The starting design is a 63-residue minibinder that lays its fourth strand alongside a strand of the Shigella E3 ubiquitin-protein ligase IpaH9.8.

Target sequence: MLPINNNFSLPQNSFYNTISGTYADYFSAWDKWEKQALPGEERDEAVSRLKECLINNSDELRLDRLNLSSLPDNLPAQITLLNVSYNQLTNLPELPVTLKKLYSASNKLSELPVLPPALESLQVQHNELENLPALPDSLLTMNISYNEIVSLPSLPQALKNLRATRNFLTELPAFSEGNNPVVREYFFDRNQISHIPESILNLRNECSIHISDNPLSSHALQALQRLTSSPDYHGPRIYFSMSDGQQNTLHRPWLMP

Starting binder: MLTPEEILRRFGLSFRPEWKISYEVTDPENGEFELIAEGDKMRITVTKKDGKYDVLIEPNEKR

In silico complex, binder last:
């Protein structure tokens, strides 16, 4: 790594003390945390990346794939991206208010902290989440696939992409027409959804919604069938599935014994 | 082996002479197929594989 002060003479002691004092709480907390490493944890690499992030005033901190079991409570205040994916984390500390992107996929999280107000991307697939905190209005993309989520909070109007494949959702959210021409992609495959809300037609024709591998009721399947009788379809692309057993009983009264 | 008309009827898809129907048997021994029914405003794709029907209902934007 090149030195950070090209063309500078060595700064006065007050400059070094200012830099050391500015980062002293970070270095102290993270160095102490490093010494408590469990076997196989790469906490030394995480501390090196933290120090580089602070010294270079980086807006990103990437601590993915370091086999970490925890993080210190004090994340750098200036970052807009945090990647802690592919670790063994059971919780996250308080997140910086500046954060725009959180990547924490493939951990053991059972809950999330309060989400920062500027957050635009939330990637937390493959965890053990049962619930989500309130979602900030700034959120554009969210991947919560492969968790244990039973219900969703209110969805932000700016949300373009929601991946919720393989959870325990029992209902789709209500879909509003929205005020902006936003192409939206929704993935609810492999949940426990049995009903299709009439508001699904509020999605624009450029939007798509995936609801395959859900226990759709006969009423829901009949509702989807009625869409095929419309001569003028302007709704979204709808992907769904049914088994042979479901199909064979769907039209029993009008088809066959 | 179900005919394309029989498949459309089972999904509540009425026969529509103006629609273009494409039907391909992908595994006759297991009754697997792909059917595409395309009208002016809507396209419907049905794929049967491994005892499961995958359905796509979508707008046909070019009309």
């Amino acid at each position: 790594m090149l030195p950070i002060n090209n063309n500078f003479s060595l700064p006065q002691n007050s400059f070094y003390n200012t830099i050391s004092g500015t980062y002293a709480d970070y270095f102290s907390a993270w160095d102490k945390w490093e010494k408590q490493a469990l076997p196989g944890e790469e906490r030394d690499e995480a501390v090196s990346r933290l120090k580089e992030c602070l010294i270079n005033n980086s807006d990103e901190l990437r601590l993915d794939r370091l086999n970490l079991s925890s993080l210190p409570d004090n994340l750098p205040a200036q970052i807009t991206l945090l990647n802690v994916s592919y670790n063994q984390l059971t919780n996250l500390p308080e997140l910086p208010v500046t954060l725009k992107k959180l990547y924490s996929a493939s951990n053991k999280l059972s809950e999330l902290p309060v989400l920062p107000p500027a957050l635009e991307s939330l990637q937390v697939q493959h965890n053990e989440l049962e619930n989500l905190p309130a979602l900030p209005d700034s959120l554009l993309t969210m991947n919560i696939s492969y968790n244990e989520i039973v219900s969703l909070p209110s969805l932000p109007q700016a949300l373009k992409n929601l991946r919720a494949t393989r959870n325990f959702l029992t209902e789709l959210p209500a879909f509003s027409e929205g005020n902006n021409p936003v192409v939206r992609e929704y993935f609810f495959d492999r949940n426990q959804i049995s009903h299709i809300p009439e508001s699904i037609l509020n999605l624009r024709n450029e939007c798509s919604i995936h609801i395959s591998d859900n226990p759709l009721s006969s009423h829901a399947l009949q509702a989807l069938q009625r869409l095929t009788s419309s001569p003028d379809y302007h709704g979204p692309r709808i992907y769904f599935s049914m088994s042979d057993g479901q199909q064979n009983t769907l039209h029993r009264p009008w088809l066959m014994p | 082996m179900l005919t394309p008309e029989e498949i459309l009827r089972r999904f509540g898809l009425s026969f529509r002479p103006e629609w273009k129907i494409s039907y391909e048997v992908t595994d006759p021994e297991n009754g697997e197929f792909e059917l595409i029914a395309e009208g002016d405003k809507m396209r419907i794709t049905v794929t049967k594989k491994d005892g499961k029907y995958d359905v796509l209902i979508e707008p046909n934007e070019k009309r």

Residues numbered above 200 belong to the target, and the rest to the binder. Y53, V55 and I57 form backbone hydrogen bonds with M242, F240 and I238, pairing the two strands. Nearby, M42 rests against T228 and Y233, while K48 and K52 form salt bridges with D244 and D213. All structures and binding outcomes here are computed rather than measured.

## L13N/I57D

L13 grazes T228, while I57 nestles among T228, Y233 and F240. Does L13N/I57D hurt binding?

Yes, predicted binding falls sharply, and no reliable pose emerges. Burying a charged aspartate among aromatic rings is probably costly, although L13N may share the blame.

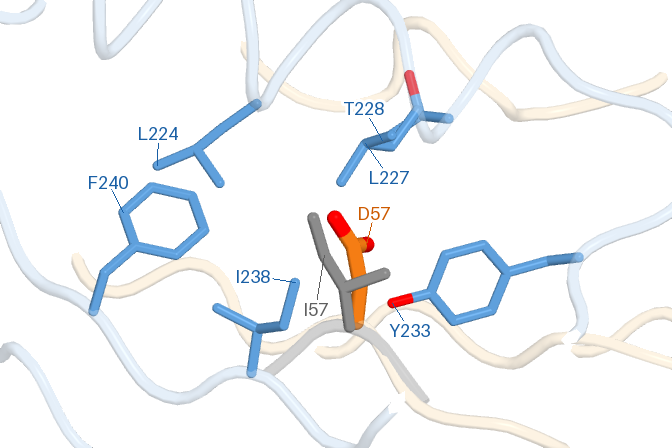
I57D laid onto the earlier pose near T228, Y233 and F240, with the old side chain gray, the new one orange and target residues blue. Here and below, any dashes link polar atoms that lie close in one sampled model; the text counts only contacts that most of the models share.

## L8F/S14T/L56I

Neither L8 nor S14 has a steady target contact, and L56 lies against R237 and Y239. Does binding rise after L8F/S14T/L56I?

Yes, it is predicted to rise, and all three mutations carry forward. F8 stays off the target, T14 brushes Q225 and S229, and I56 keeps the same neighbors. E58 gains a salt bridge with R237, while Y53 loses its hydrogen bond to D244. Isoleucine's branched side chain may steady the strand, but no single mutation can take the credit.

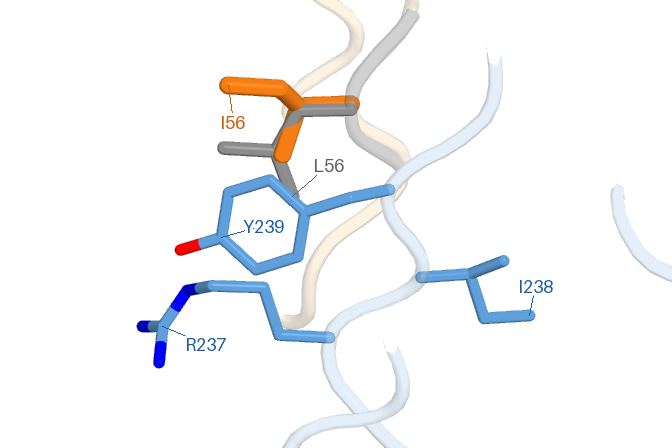
L56I beside the target's R237, I238 and Y239.

## R16I/V55L/E58K

R16 hydrogen-bonds to the S229 backbone and touches P231, V55 pairs with F240, and E58 bridges to R237. Would R16I/V55L/E58K outcompete the best design so far?

No, it is expected to lose badly, with no trustworthy pose. Isoleucine cannot make arginine's side-chain hydrogen bond, and K58 would bring a positive charge up to R237. Either could matter, as could the changed shape at position 55.

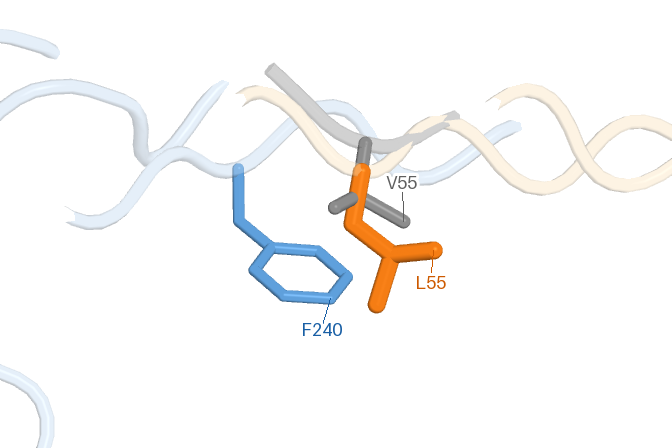
V55L laid onto the earlier pose, next to the target's F240.

## G12K

G12, in a binder loop, only skims Q225. If the best design so far acquires G12K, which way does binding move?

Upward, according to the prediction, so K12 stays. The lysine lies against Q225, and T14 now settles onto T228 with hydrogen bonds involving both backbones. Replacing flexible glycine may help seat the loop on the target's helix, apparently outweighing the lost K48–D244 salt bridge and K52–S241 contact.

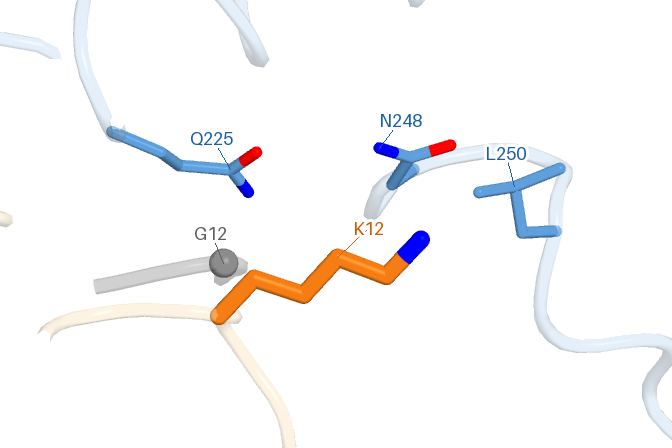
G12K with the target's Q225, N248 and L250.

## T14D

T14 both touches and hydrogen-bonds to T228. Does T14D weaken binding?

Yes, the modelled binding is weaker, and threonine stays. D14 hydrogen-bonds to Q225 instead, K12 moves from Q225 to L221 and Q222, and R16 leaves P231. Aspartate lacks threonine's methyl group and cannot donate a side-chain hydrogen bond to a backbone carbonyl, which probably unseats the loop.

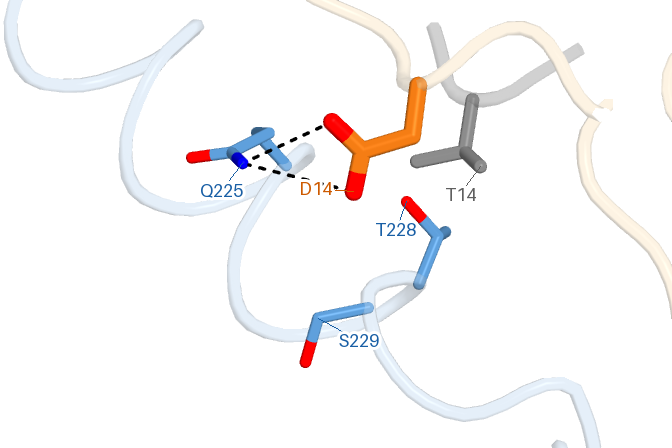
T14D near the target's Q225, T228 and S229.

## M42Y/Y53V

M42 leans on T228 and Y233, and Y53 pairs its backbone with M242. Does binding improve with M42Y/Y53V?

No, predicted binding drops steeply, and the binder finds no convincing placement. A rigid tyrosine may not fit where flexible methionine does. Valine can still make backbone bonds, but removing the ring at position 53 could also contribute.

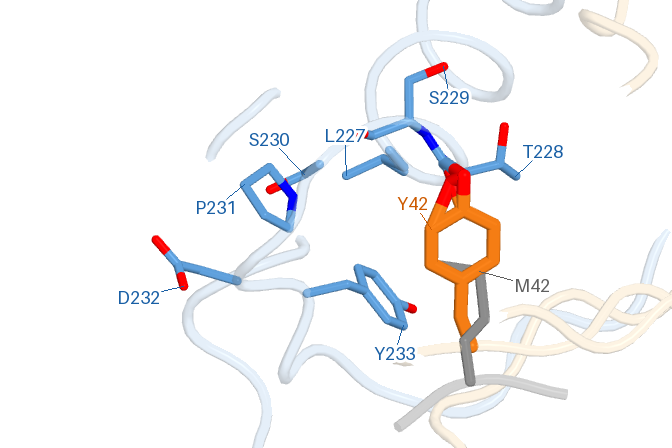
M42Y beside the target's L227 to Y233 stretch.

## R10I/K12N/Y53Q

R10 touches Q247, K12 rests on Q225, and Y53 pairs with M242. Would R10I/K12N/Y53Q beat the best design so far?

Probably not, since they are predicted to be evenly matched, and the mutations are left behind. Q53 keeps the strand pairing and hydrogen-bonds to Q247 and the L255 backbone. I10 meets P257, N12 meets P253 and W254, and F11 leaves M242 for L255 and M256. These contacts with the target's tail may offset the loss of T14's hydrogen bonds to T228.

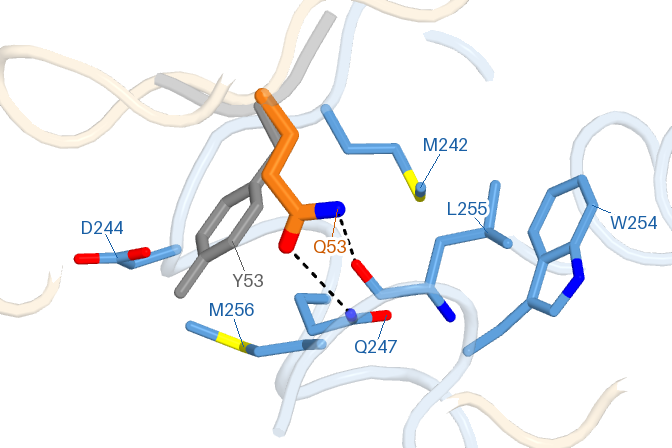
Y53Q among the target's M242, Q247 and L255.

## K41F/K52L

K41 lies against D232, and K52 forms a salt bridge with D213. Where would K41F/K52L send binding?

Far downward, the prediction says. F41 touches P231 and D232, and L52 touches S241. The D213 bridge goes and the loop contacts of K12, T14 and R16 thin out, though K48 regains D244. Both mutations replace a positive charge with a hydrophobic group near an aspartate, which is probably a poor match, but their effects cannot be separated here.

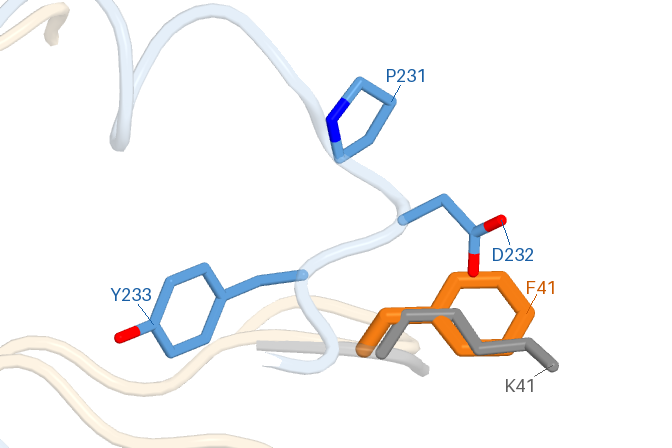
K41F beside the target's P231, D232 and Y233.

## E58N

E58 lies along R237 and forms a salt bridge with it. Does E58N cost the binder anything?

Yes, it is predicted to hurt binding badly. N58 still touches and hydrogen-bonds to R237, but the pose shifts. F11 leaves M242, K12 leaves Q225 and T14 loses a bond to T228, while gains at D244, S241 and W254 fail to compensate. This lone mutation suggests that glutamate's charge and reach help hold the binder in place, which also fits the earlier result with lysine.

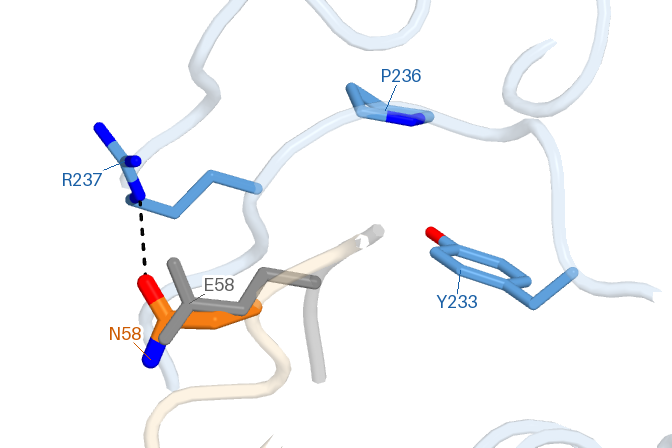
E58N near the target's Y233, P236 and R237.

## F11L/D54Y

F11 touches M242 and makes a backbone hydrogen bond to Q225, while D54 has only glancing contact with S212, F240 and S241. Does binding rise with F11L/D54Y?

Yes, computed binding improves, and both mutations carry forward. L11 preserves phenylalanine's contacts, and Y54 settles over S212 and S241. K41 gains a backbone bond with Y233, and K48 recovers its D244 salt bridge. The tyrosine ring plausibly covers surface that aspartate leaves open, though leucine's fit may matter too.

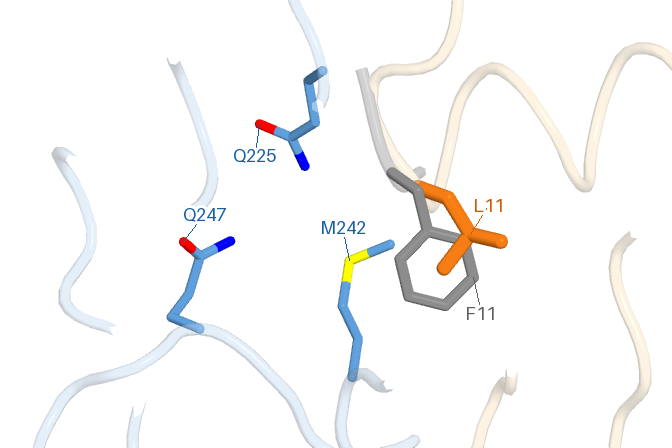
F11L with the target's Q225, M242 and Q247.

## K48Y/Y53R/V55F

K48 and Y53 both engage D244, while Y53 and V55 pair with M242 and F240. Would K48Y/Y53R/V55F outcompete the best design so far?

No, it is expected to lose by a wide margin. Y48 offers D244 a hydrogen bond in place of the salt bridge, R53 turns to S243 and Q247, and F55 reaches beyond F240 to M242 and L250. The strands still pair, but the pose shifts, and L11 and K12 lose their contacts. The bulky F55 may crowd out L11, though any of the three could be responsible.

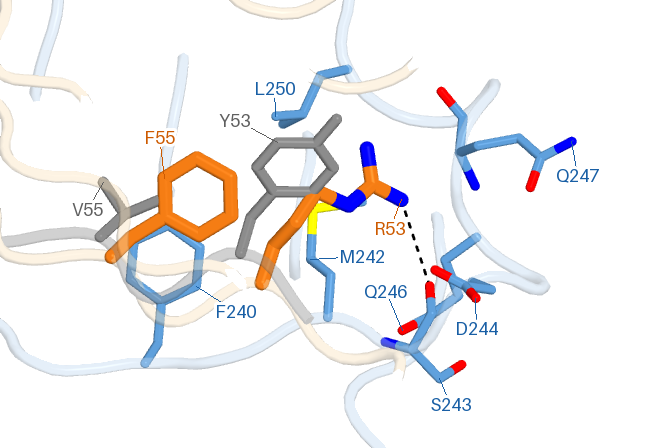
Y53R and V55F near the target's F240, M242, S243, Q247 and L250.

## V55L

V55 meets F240 with both its backbone and its side chain. Which way does binding move with V55L alone?

Probably nowhere, as the prediction is flat, so valine stays. L55 keeps both interactions and also reaches M242. The site seems to tolerate a slightly larger aliphatic group, which points toward R16I or E58K as the trouble in the earlier triple mutant.

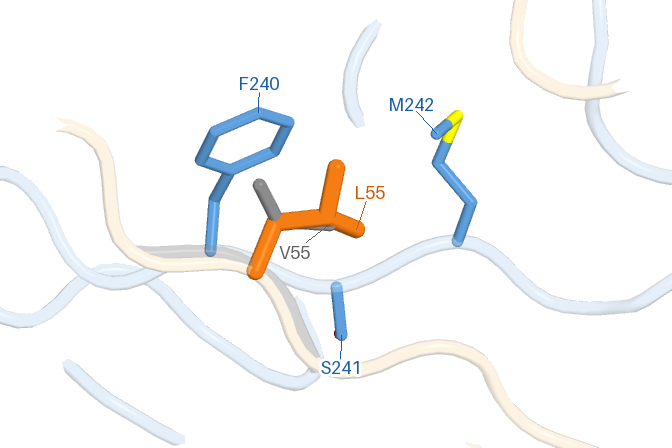
V55L beside the target's F240, S241 and M242.

## Y54W/P59F

Y54 covers S212 and S241, and P59 sits against N205 and Y233. Does Y54W/P59F hurt binding?

Yes, predicted binding is much worse. W54 keeps the same partners, and F59 adds H234. However, the K41–Y233 backbone bond, a T14 bond to T228 and I57's contact with L227 all disappear. Extra bulk or the loss of proline's rigidity may disturb the fit, but neither mutation is tested alone.

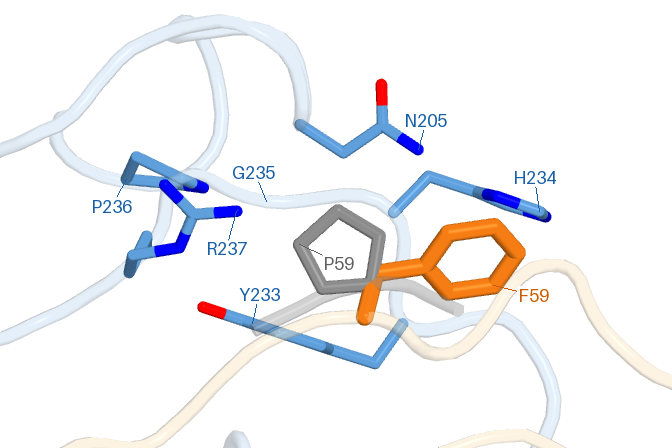
P59F among the target's N205, Y233 and H234.

## K52A

K52 forms a salt bridge with D213. Does binding go up after K52A?

No, it stays about level in the prediction, and lysine is retained. A52 only brushes M242, S243 and D244, so the bridge appears dispensable, perhaps because water competes for both charges. That casts suspicion on K41F in the earlier pair, although leucine at position 52 need not behave like alanine.

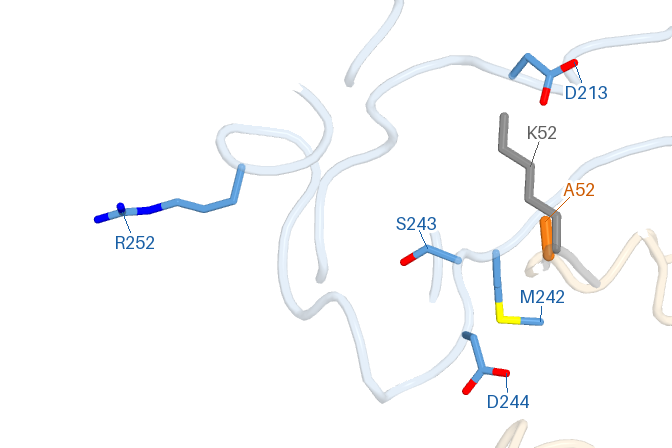
K52A with the target's D213, M242, S243 and D244.

## K48R

K48 touches D244 and forms a salt bridge with it. Would K48R outcompete the best design so far?

Probably not, because their predicted binding is about equal, and lysine stays. R48 has no lasting target contact, and G51 loses its backbone bond with D244. The contacts do not explain the tie, but it suggests this bridge contributes little.

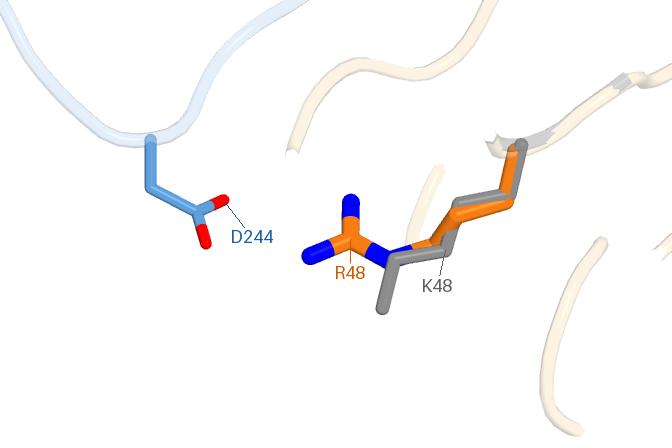
K48R near the target's D244.

## What this target wants

The best design overall carries L8F/F11L/G12K/S14T/D54Y/L56I. Its modelled interface is confident, and its predicted binding is far better than the starting design's.

Final binder: MLTPEEIFRRLKLTFRPEWKISYEVTDPENGEFELIAEGDKMRITVTKKDGKYYVIIEPNEKR

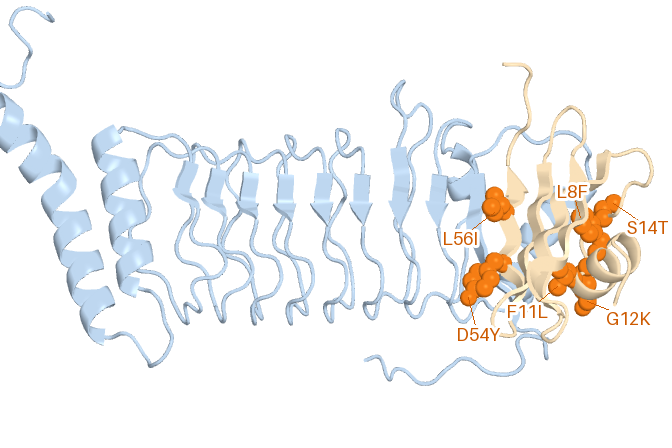
The final complex, with the target pale blue, the binder pale orange and the side chains that differ from the start as orange spheres.

The predictions favor a binder strand that pairs through positions 53, 55 and 57 with the target's M242, F240 and I238. They favor valine or leucine at 55, a hydrophobic residue at 57 facing Y233 and F240, and glutamate at 58 opposite R237. Y54 over S212 and S241 also fits well, though it arrives together with L11.

The other anchor is the binder loop against the target's helix, where lysine at 12 outperforms glycine and threonine at 14 outperforms aspartate. The salt bridges from K48 and K52 look optional.

The clearest changes to avoid are neutralizing E58 with asparagine and putting aspartate at 14. Evidence from combined mutations also argues, less directly, against a charge at 57 and aromatic rings at 41, 42, 55 or 59. Across these predictions, extra contacts are a poor bargain when they unsettle the loop's hold on Q225 and T228.